A protein surface that mixes small hydrophobic side chains with charged ones poses two problems at once. A binder has to cover the nonpolar parts closely, and it has to compensate for the water it strips from the polar groups beside them. The target here, a DUF4145 domain-containing protein, offered such a site, a largely helical face where alanines and leucines lay among arginines and lysines. All structures and outcomes described here were computed, and none rests on a binding measurement.

Target sequence: MIYPIGVIRDPCPKEVPPEIALDYKEACLVEHLSKKAAAALARRCLQNMLHQQNISKKNLSEEIDEAMKSLPTHLSKEIDGIRVIGNFAAHPIKSESTGEIVDVEEGETEWILNVLEGLFDFYYVAPERTKAKRNALNAKLQSAGKPNLK

Starting minibinder, 91 residues: SAHAILDRAFREMFRVAREVVEKTLPADVARREIRRIFERALRELKKLGLEDYLRRLVNIFNDVMAAKKEFYEYRMRREAAEARGEPPESQ

Predicted complex (target, then binder):
């Protein structure tokens, strides 16, 4: 019997500061109890992370605009989507084919959590990876009597 | 700072909402406590001249109240399952 390979949400990277990681982890834990609670925690995680990047405005929408100026195009498109998807979550949409209420809120929580994972890599993991590579090269340069990288 | 006031307000309000499930806190008691926390944060923002952040505080309140409603609904489902002798999905 072949076990199906599903999407497994990765653990929060160790490079993420504990106070940021706590909100993300709690969002994942409460999601089965409340999608709205998970979304609220995920939005707070985002806001606190942007604040640590010295992005602090009067509302999340303006903070997203500022963050987009320094993000790669892929991440800019994903973070921008949070505003649109949140609007749909407030207005349930009925399926025309089945008549059932479409739960847009499940998509909102997944979207925000996916954005957070990408931002964790950009703001915390990638810089530490670059630092480690530079430190390793500098150690070799010092052993050879050469100056460190600029 | 406005960030500190808003973050503390969210964490305190959210803790109360979570107690609806974790401690079986009556939903009307939770609403009153969340409202008290909101009003305190409102006064703190006004005292510091940070009225431009009031919309953000209102959004926090609405988010927490929505979470509280869903925590209450989860509790009701859990209690119904327990009455049928079924193990609830809860953490």
């Amino acid at each position: 019997m072949i076990y199906p390979i599903g999407v497994i949400r990765d653990p929060c990277p160790k490079e993420v500061p504990p106070e940021i990681a706590l909100d993300y982890k709690e969002a994942c834990l409460v999601e089965h109890l409340s999608k709205k609670a998970a979304a609220a925690l995920a939005r707070r995680c985002l806001q606190n992370m942007l604040h640590q990047q010295n992005i602090s405005k009067k509302n999340l929408s303006e903070e997203i605009d500022e963050a987009m100026k320094s993000l790669p195009t892929h991440l800019s498109k994903e973070i921008d989507g949070i505003r649109v998807i949140g609007n749909f979550a407030a207005h349930p949409i009925k399926s025309e084919s089945t008549g059932e209420i479409v739960d847009v809120e499940e998509g909102e929580t997944e979207w925000i959590l996916n954005v957070l994972e990408g931002l964790f890599d950009f703001y915390y993991v990638a810089p530490e990876r670059t630092k480690a590579k530079r430190n390793a090269l500098n150690a070799k340069l010092q052993s050879a009597g050469k100056p460190n990288l600029k | 700072s406005a960030h500190a006031i808003l973050d503390r307000a969210f964490r305190e309000m959210f803790r109360v909402a979570r107690e609806v499930v974790e401690k079986t806190l009556p939903a009307d008691v939770a609403r009153r406590e969340i409202r008290r926390i909101f009003e305190r944060a409102l006064r703190e923002l006004k005292k510091l001249g940070l009225e431009d952040y009031l919309r953000r505080l209102v959004n926090i309140f609405n988010d927490v109240m929505a979470a509280k409603k869903e925590f209450y609904e989860y509790r009701m489902r859990r209690e119904a399952a327990e009455a049928r002798g079924e193990p609830p999905e809860s953490q």

The binder met the target with its first and third helices. From helix 1, F10 and F14 covered target A37, A40 and L41, while D7 paired with target R44. From helix 3, D63 paired with target R43, E70 formed hydrogen bonds with target residues S34 to K36, and F71 and Y74 rested on target L33. At the other end of the site, binder D52, Y53 and R56 faced the target loop around K58. Each variant was compared with the reference, meaning the best design up to that point, which at first was the starting sequence.

Due to R55E, in binder helix 3, the predicted interaction was reinforced. Neither the arginine nor the glutamate kept a lasting contact with the target, but their neighbours adjusted. Binder R56 gained a hydrogen bond to the backbone of target K58, while D52 lost its salt bridge to that lysine and Y53 no longer lay against it. These changes did not clearly explain the gain. One possibility is that reversing the charge suited the nearby lysine-bearing loop, since electrostatic forces act without direct contact. R55E was carried forward in the new reference.

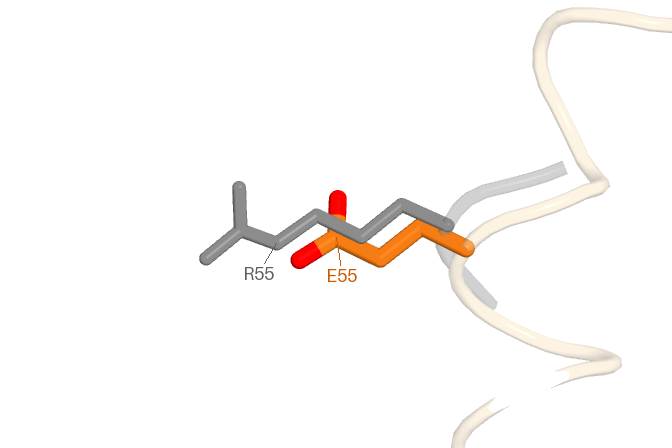
Close-up of R55E, with the old side chain in gray and the new one in orange; target residues, blue in these close-ups, are too distant to be drawn here. Throughout, dashed lines are the polar contacts of just the one model drawn; the text follows the consensus of the predictions, so the two can differ.

Following D7N, in helix 1, the modelled complex was far less stable. The aspartate had formed a salt bridge with target R44 and a hydrogen bond with target N48. Asparagine hydrogen-bonded to both, but its neutral amide could not form an ion pair. Because the two side chains are almost the same size, the comparison suggested that the charge itself mattered.

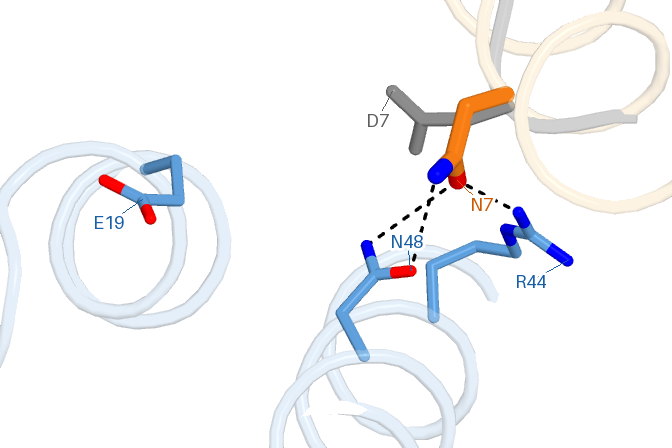
D7N on the binder, shown with target E19, R44 and N48.

When F14W was introduced into helix 1, binding was predicted to weaken sharply. Tryptophan kept the phenylalanine's contacts with target A37 and L41 and added a hydrogen bond to target E26, and binder D52 and Y53 regained their contacts with target K58. However, binder F10 came away from target A40, and E70 lost its hydrogen bond to the backbone of target K35. In this background, making room for the larger ring may have cost more than the new contacts returned.

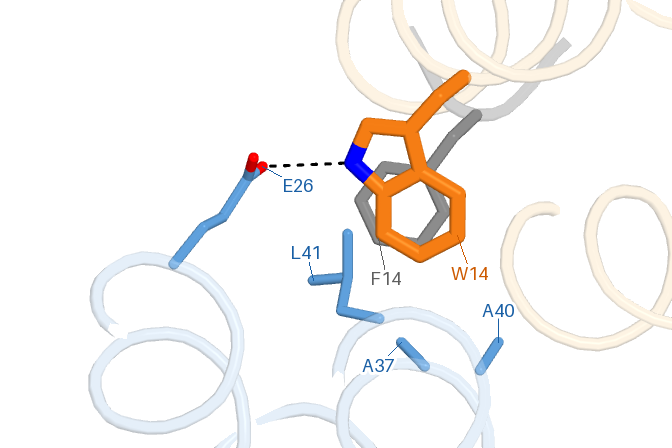
F14W on the binder, shown with target E26, A37, A40 and L41.

Owing to D7E, the computed interaction was severely undermined. The variant could not be placed reliably on the target, so there were no new contacts to compare with the aspartate's bonds to target R44 and N48. Glutamate keeps the charge but carries it one methylene farther out. Taken with D7N, this implied that the position needed both a carboxylate and a short reach.

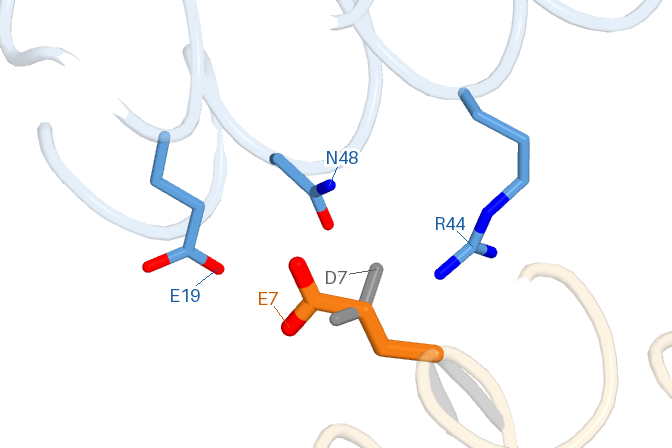
D7E in an overlay of the two designs, with target E19, R44 and N48.

After F10M, in helix 1, the complex was predicted to be much less stable. The phenylalanine had lain across target A40, L41 and R44, and with methionine no dependable binding arrangement emerged. Methionine is also hydrophobic, but it is narrow and flexible, and it probably could not replace a broad, rigid ring at the centre of the interface.

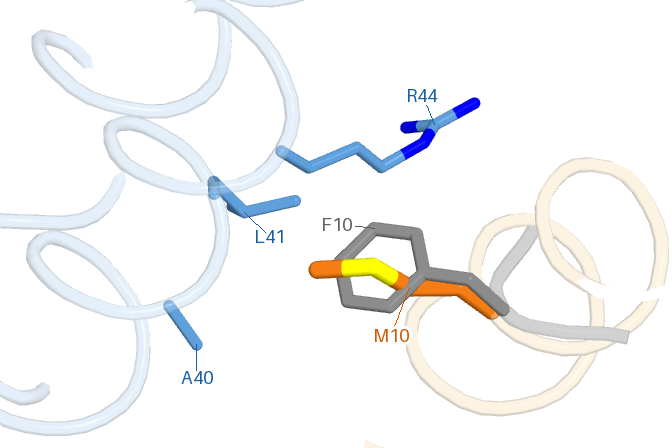
F10M on the binder, shown with target A40, L41 and R44.

With F14M in the binder, predicted binding weakened. Methionine still touched target A37 but lost the phenylalanine's contact with L41. Binder R18 and F71 both picked up contacts with target V30, which evidently did not compensate. The penalty was smaller than for methionine at position 10, suggesting that position 14 depended somewhat less on its ring.

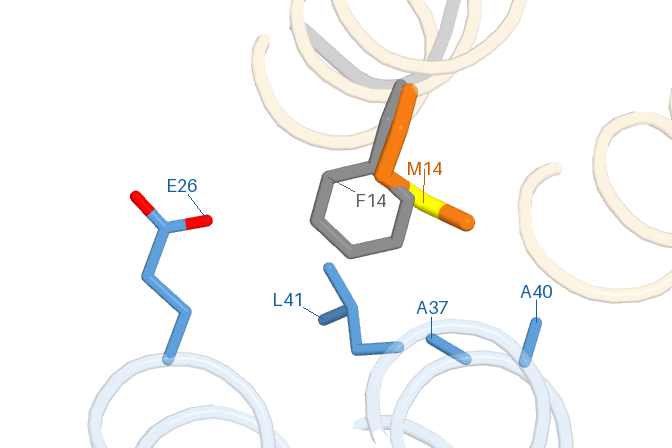
F14M on the binder, shown with target E26, A37, A40 and L41.

As a result of L6Y, in helix 1, the modelled interaction was greatly undermined. The leucine had only grazed target R44, and the tyrosine found no stable partner. The binder shifted on the target, losing the hydrogen bond from D7 to target N48, a salt bridge from R11 to target D23, and the bond from R56 to the backbone of target K58. A residue at the margin of an interface may thus influence how the whole binder sits, perhaps here through added bulk.

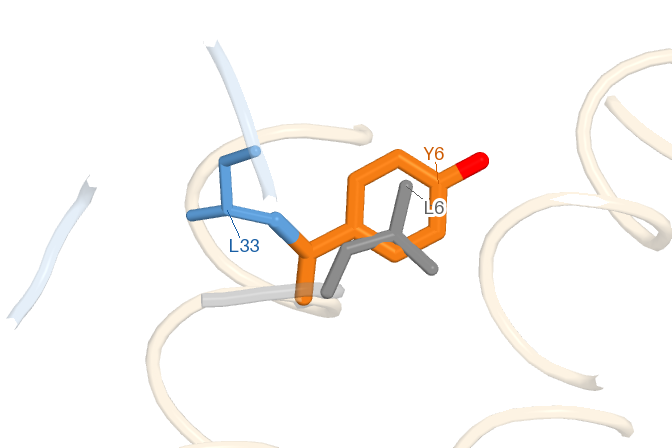
L6Y in an overlay of the two designs, with target L33.

Following D7I, the computed complex was far less stable. Isoleucine could offer neither the salt bridge to target R44 nor the hydrogen bond to N48. The binder adopted a different placement, with I7 against target L33 at the other end of the site. That contact is best read as a sign that the original arrangement had been lost, again pointing to aspartate as an anchor.

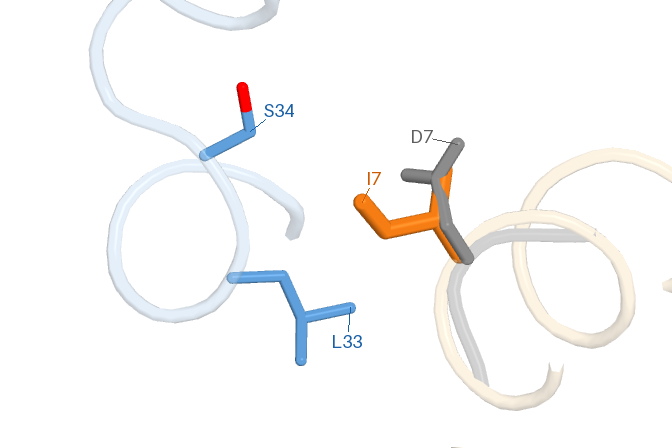
D7I in an overlay of the two designs, with target L33 and S34.

When E89L was introduced into a loop near the binder's C-terminus, expected binding fell steeply. The glutamate had made no persistent contact with the target, yet the leucine variant had no well-defined position on it. The contacts did not explain this result.

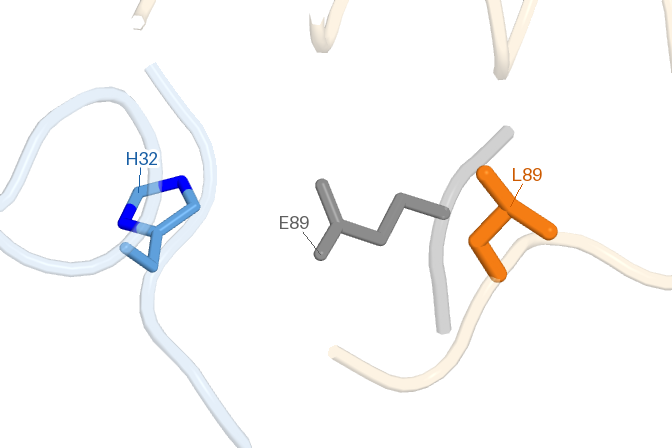
E89L in an overlay of the two designs, with target H32.

Due to R56E, in helix 3, the predicted interaction was strengthened. On the target, the arginine had hydrogen-bonded to the backbone of K57 and K58, leaned on K58 and N59, and formed a salt bridge with E63. Glutamate kept the N59 contact and instead hydrogen-bonded to Q47 and the backbone of L60. Meanwhile binder H3 exchanged its contact with target N48 for hydrogen bonds to S56 and the K57 backbone, and binder Y53 returned to target K58.

A carboxylate can accept hydrogen bonds from backbone NH groups, and its charge should suit a loop bearing two lysines. Those advantages plausibly outweighed the lost salt bridge. The reference now carried both R55E and R56E.

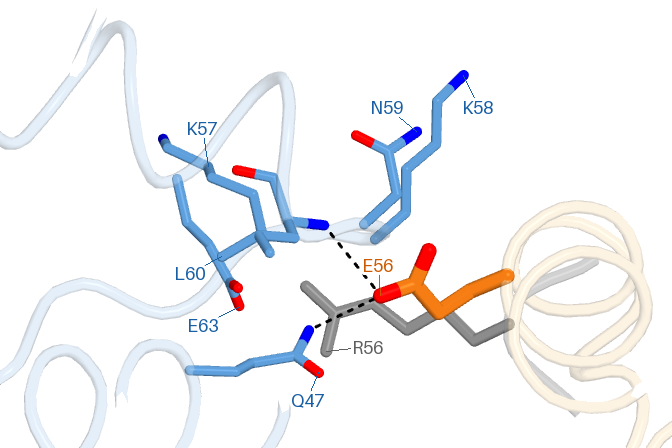
R56E on the binder, shown with target Q47, K57, K58, N59, L60 and E63.

After H3L, near the start of helix 1, the modelled complex was much less stable. Histidine had rested against target H51 while hydrogen-bonding to S56 and the backbone of K57. With leucine, the binder's placement became uncertain. A leucine side chain can fill space but cannot form hydrogen bonds, so the polar nitrogens of the histidine ring were probably important.

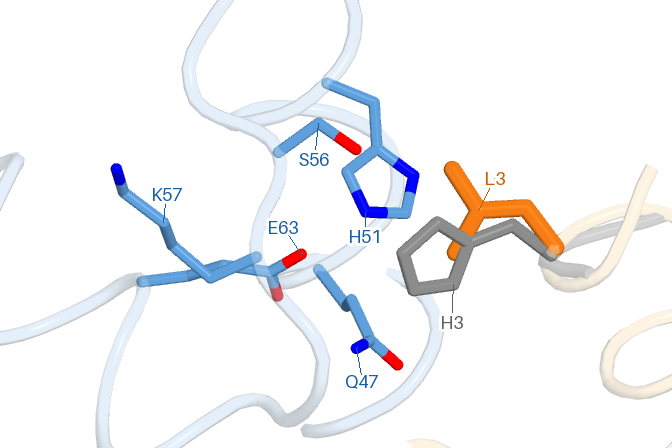
H3L in an overlay of the two designs, with target Q47, H51, S56, K57 and E63.

Once F71N was introduced into helix 3, binding was predicted to weaken greatly. The phenylalanine had covered target L33, S34 and A37, and the asparagine variant gave no trustworthy arrangement of the two proteins. A small polar amide was presumably a poor cover for this mostly nonpolar patch.

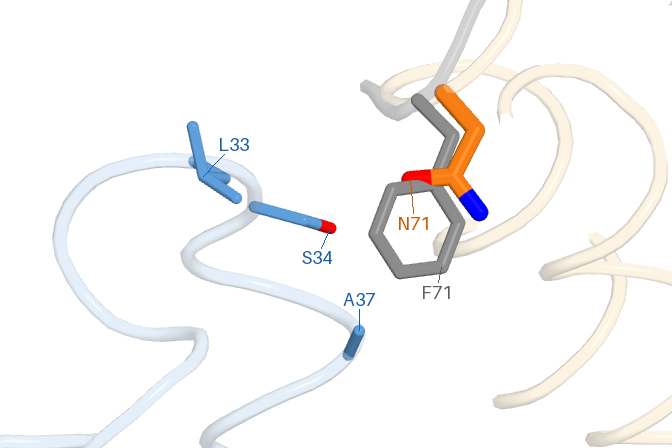
F71N on the binder, shown with target L33, S34 and A37.

The substitution D63Y, in helix 3, left the computed interaction essentially undisturbed. Aspartate had touched target A40 and formed a salt bridge with R43. Tyrosine gave up the ion pair but spread over target K36, A39, A40, R43 and E108, hydrogen-bonding to E108, and binder A67 gained a contact with target K36. Broader packing seemed to repay the lost salt bridge without surpassing it, so the reference kept D63.

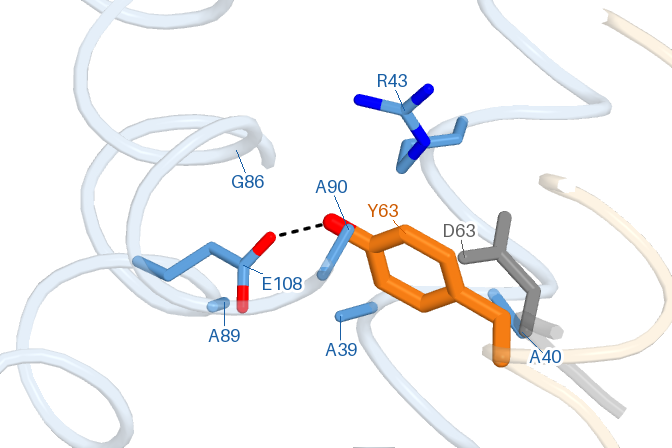
D63Y on the binder, shown with target residues including A39, A40, R43 and E108.

Following F14W, this time in the reference containing R56E, the predicted complex was about equally stable. Tryptophan again kept the contacts with target A37 and L41 and hydrogen-bonded to E26, and it now also covered target A40 as binder F10 withdrew from it. Binder H3 switched a hydrogen bond from target S56 to E63.

The same substitution had been very costly before R56E, so its effect depended on the background. A firmer hold near the target loop may have helped the binder accommodate the larger ring. With no clear gain, F14 was retained.

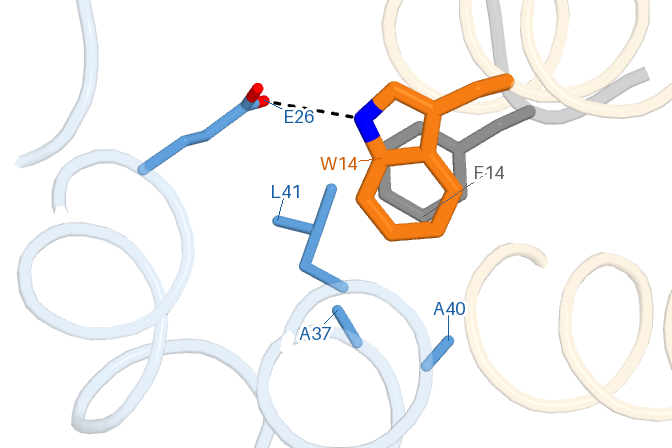
F14W in the binder carrying R55E and R56E, shown with target E26, A37, A40 and L41.

When F71L was introduced, predicted binding stayed about the same. Leucine touched target L33, S34 and A37, just as phenylalanine had. Set beside F71N, this suggested that the position needed a sizeable hydrophobic side chain, though not necessarily an aromatic one. The reference was unchanged.

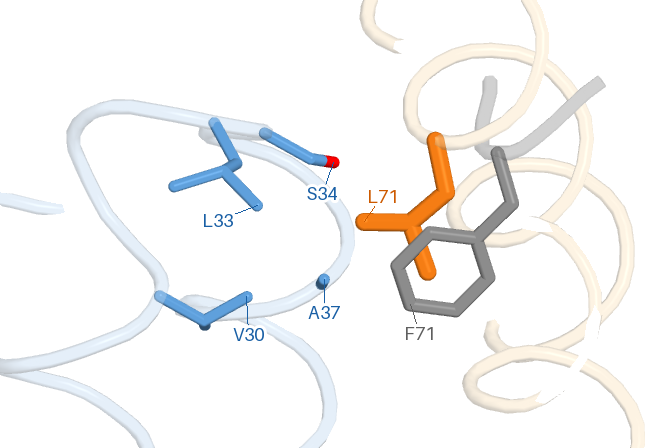
F71L on the binder, shown with target V30, L33, S34 and A37.

Due to F10V, the modelled interaction was severely undermined. Valine reached target R44 but lost the ring's contacts with A40 and L41. Binder F14 took over the contact with A40, while E56 lost its hold on target N59 and the L60 backbone. As with methionine, hydrophobicity alone appeared insufficient, and the ring may have helped to seat both helices.

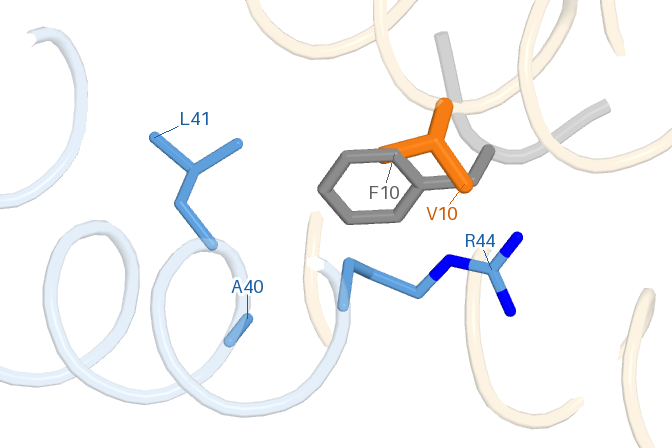
F10V on the binder, shown with target A40, L41 and R44.

The best design overall carried R55E and R56E. It was predicted to bind far better than the starting sequence, and its interface was modelled with confidence.

Final sequence: SAHAILDRAFREMFRVAREVVEKTLPADVARREIRRIFERALRELKKLGLEDYLEELVNIFNDVMAAKKEFYEYRMRREAAEARGEPPESQ

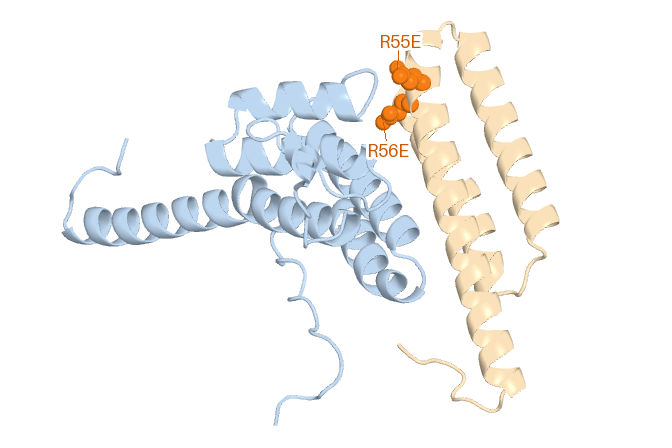
The whole final complex, with the target in pale blue, the binder in pale orange and the side chains that differ from the start as orange spheres.

Against this target, the predictions favored a hydrophobic centre held between closely fitted polar groups. On binder helix 1, that meant phenylalanine at position 10 over target A40, L41 and R44, aspartate at 7 for target R44 and N48, and a hydrogen-bonding histidine at 3 beside the target loop. Position 14 preferred an aromatic ring, with phenylalanine safer than tryptophan. On helix 3, glutamate was favored over arginine at 55 and 56, near the target's K57 and K58. Position 71 accepted phenylalanine or leucine, and position 63 accepted either a salt-bridging aspartate or a broadly packing tyrosine. Binder R11, Y53, A66, A67, E70 and Y74 also contacted the target but were not varied.

The predictions argued against neutralizing or lengthening D7, replacing the rings at 3, 10 or 14 with nonaromatic side chains, and putting a small polar residue at 71. They also disfavored tyrosine at 6 and leucine at 89, even though those binder positions made little or no direct contact with the target.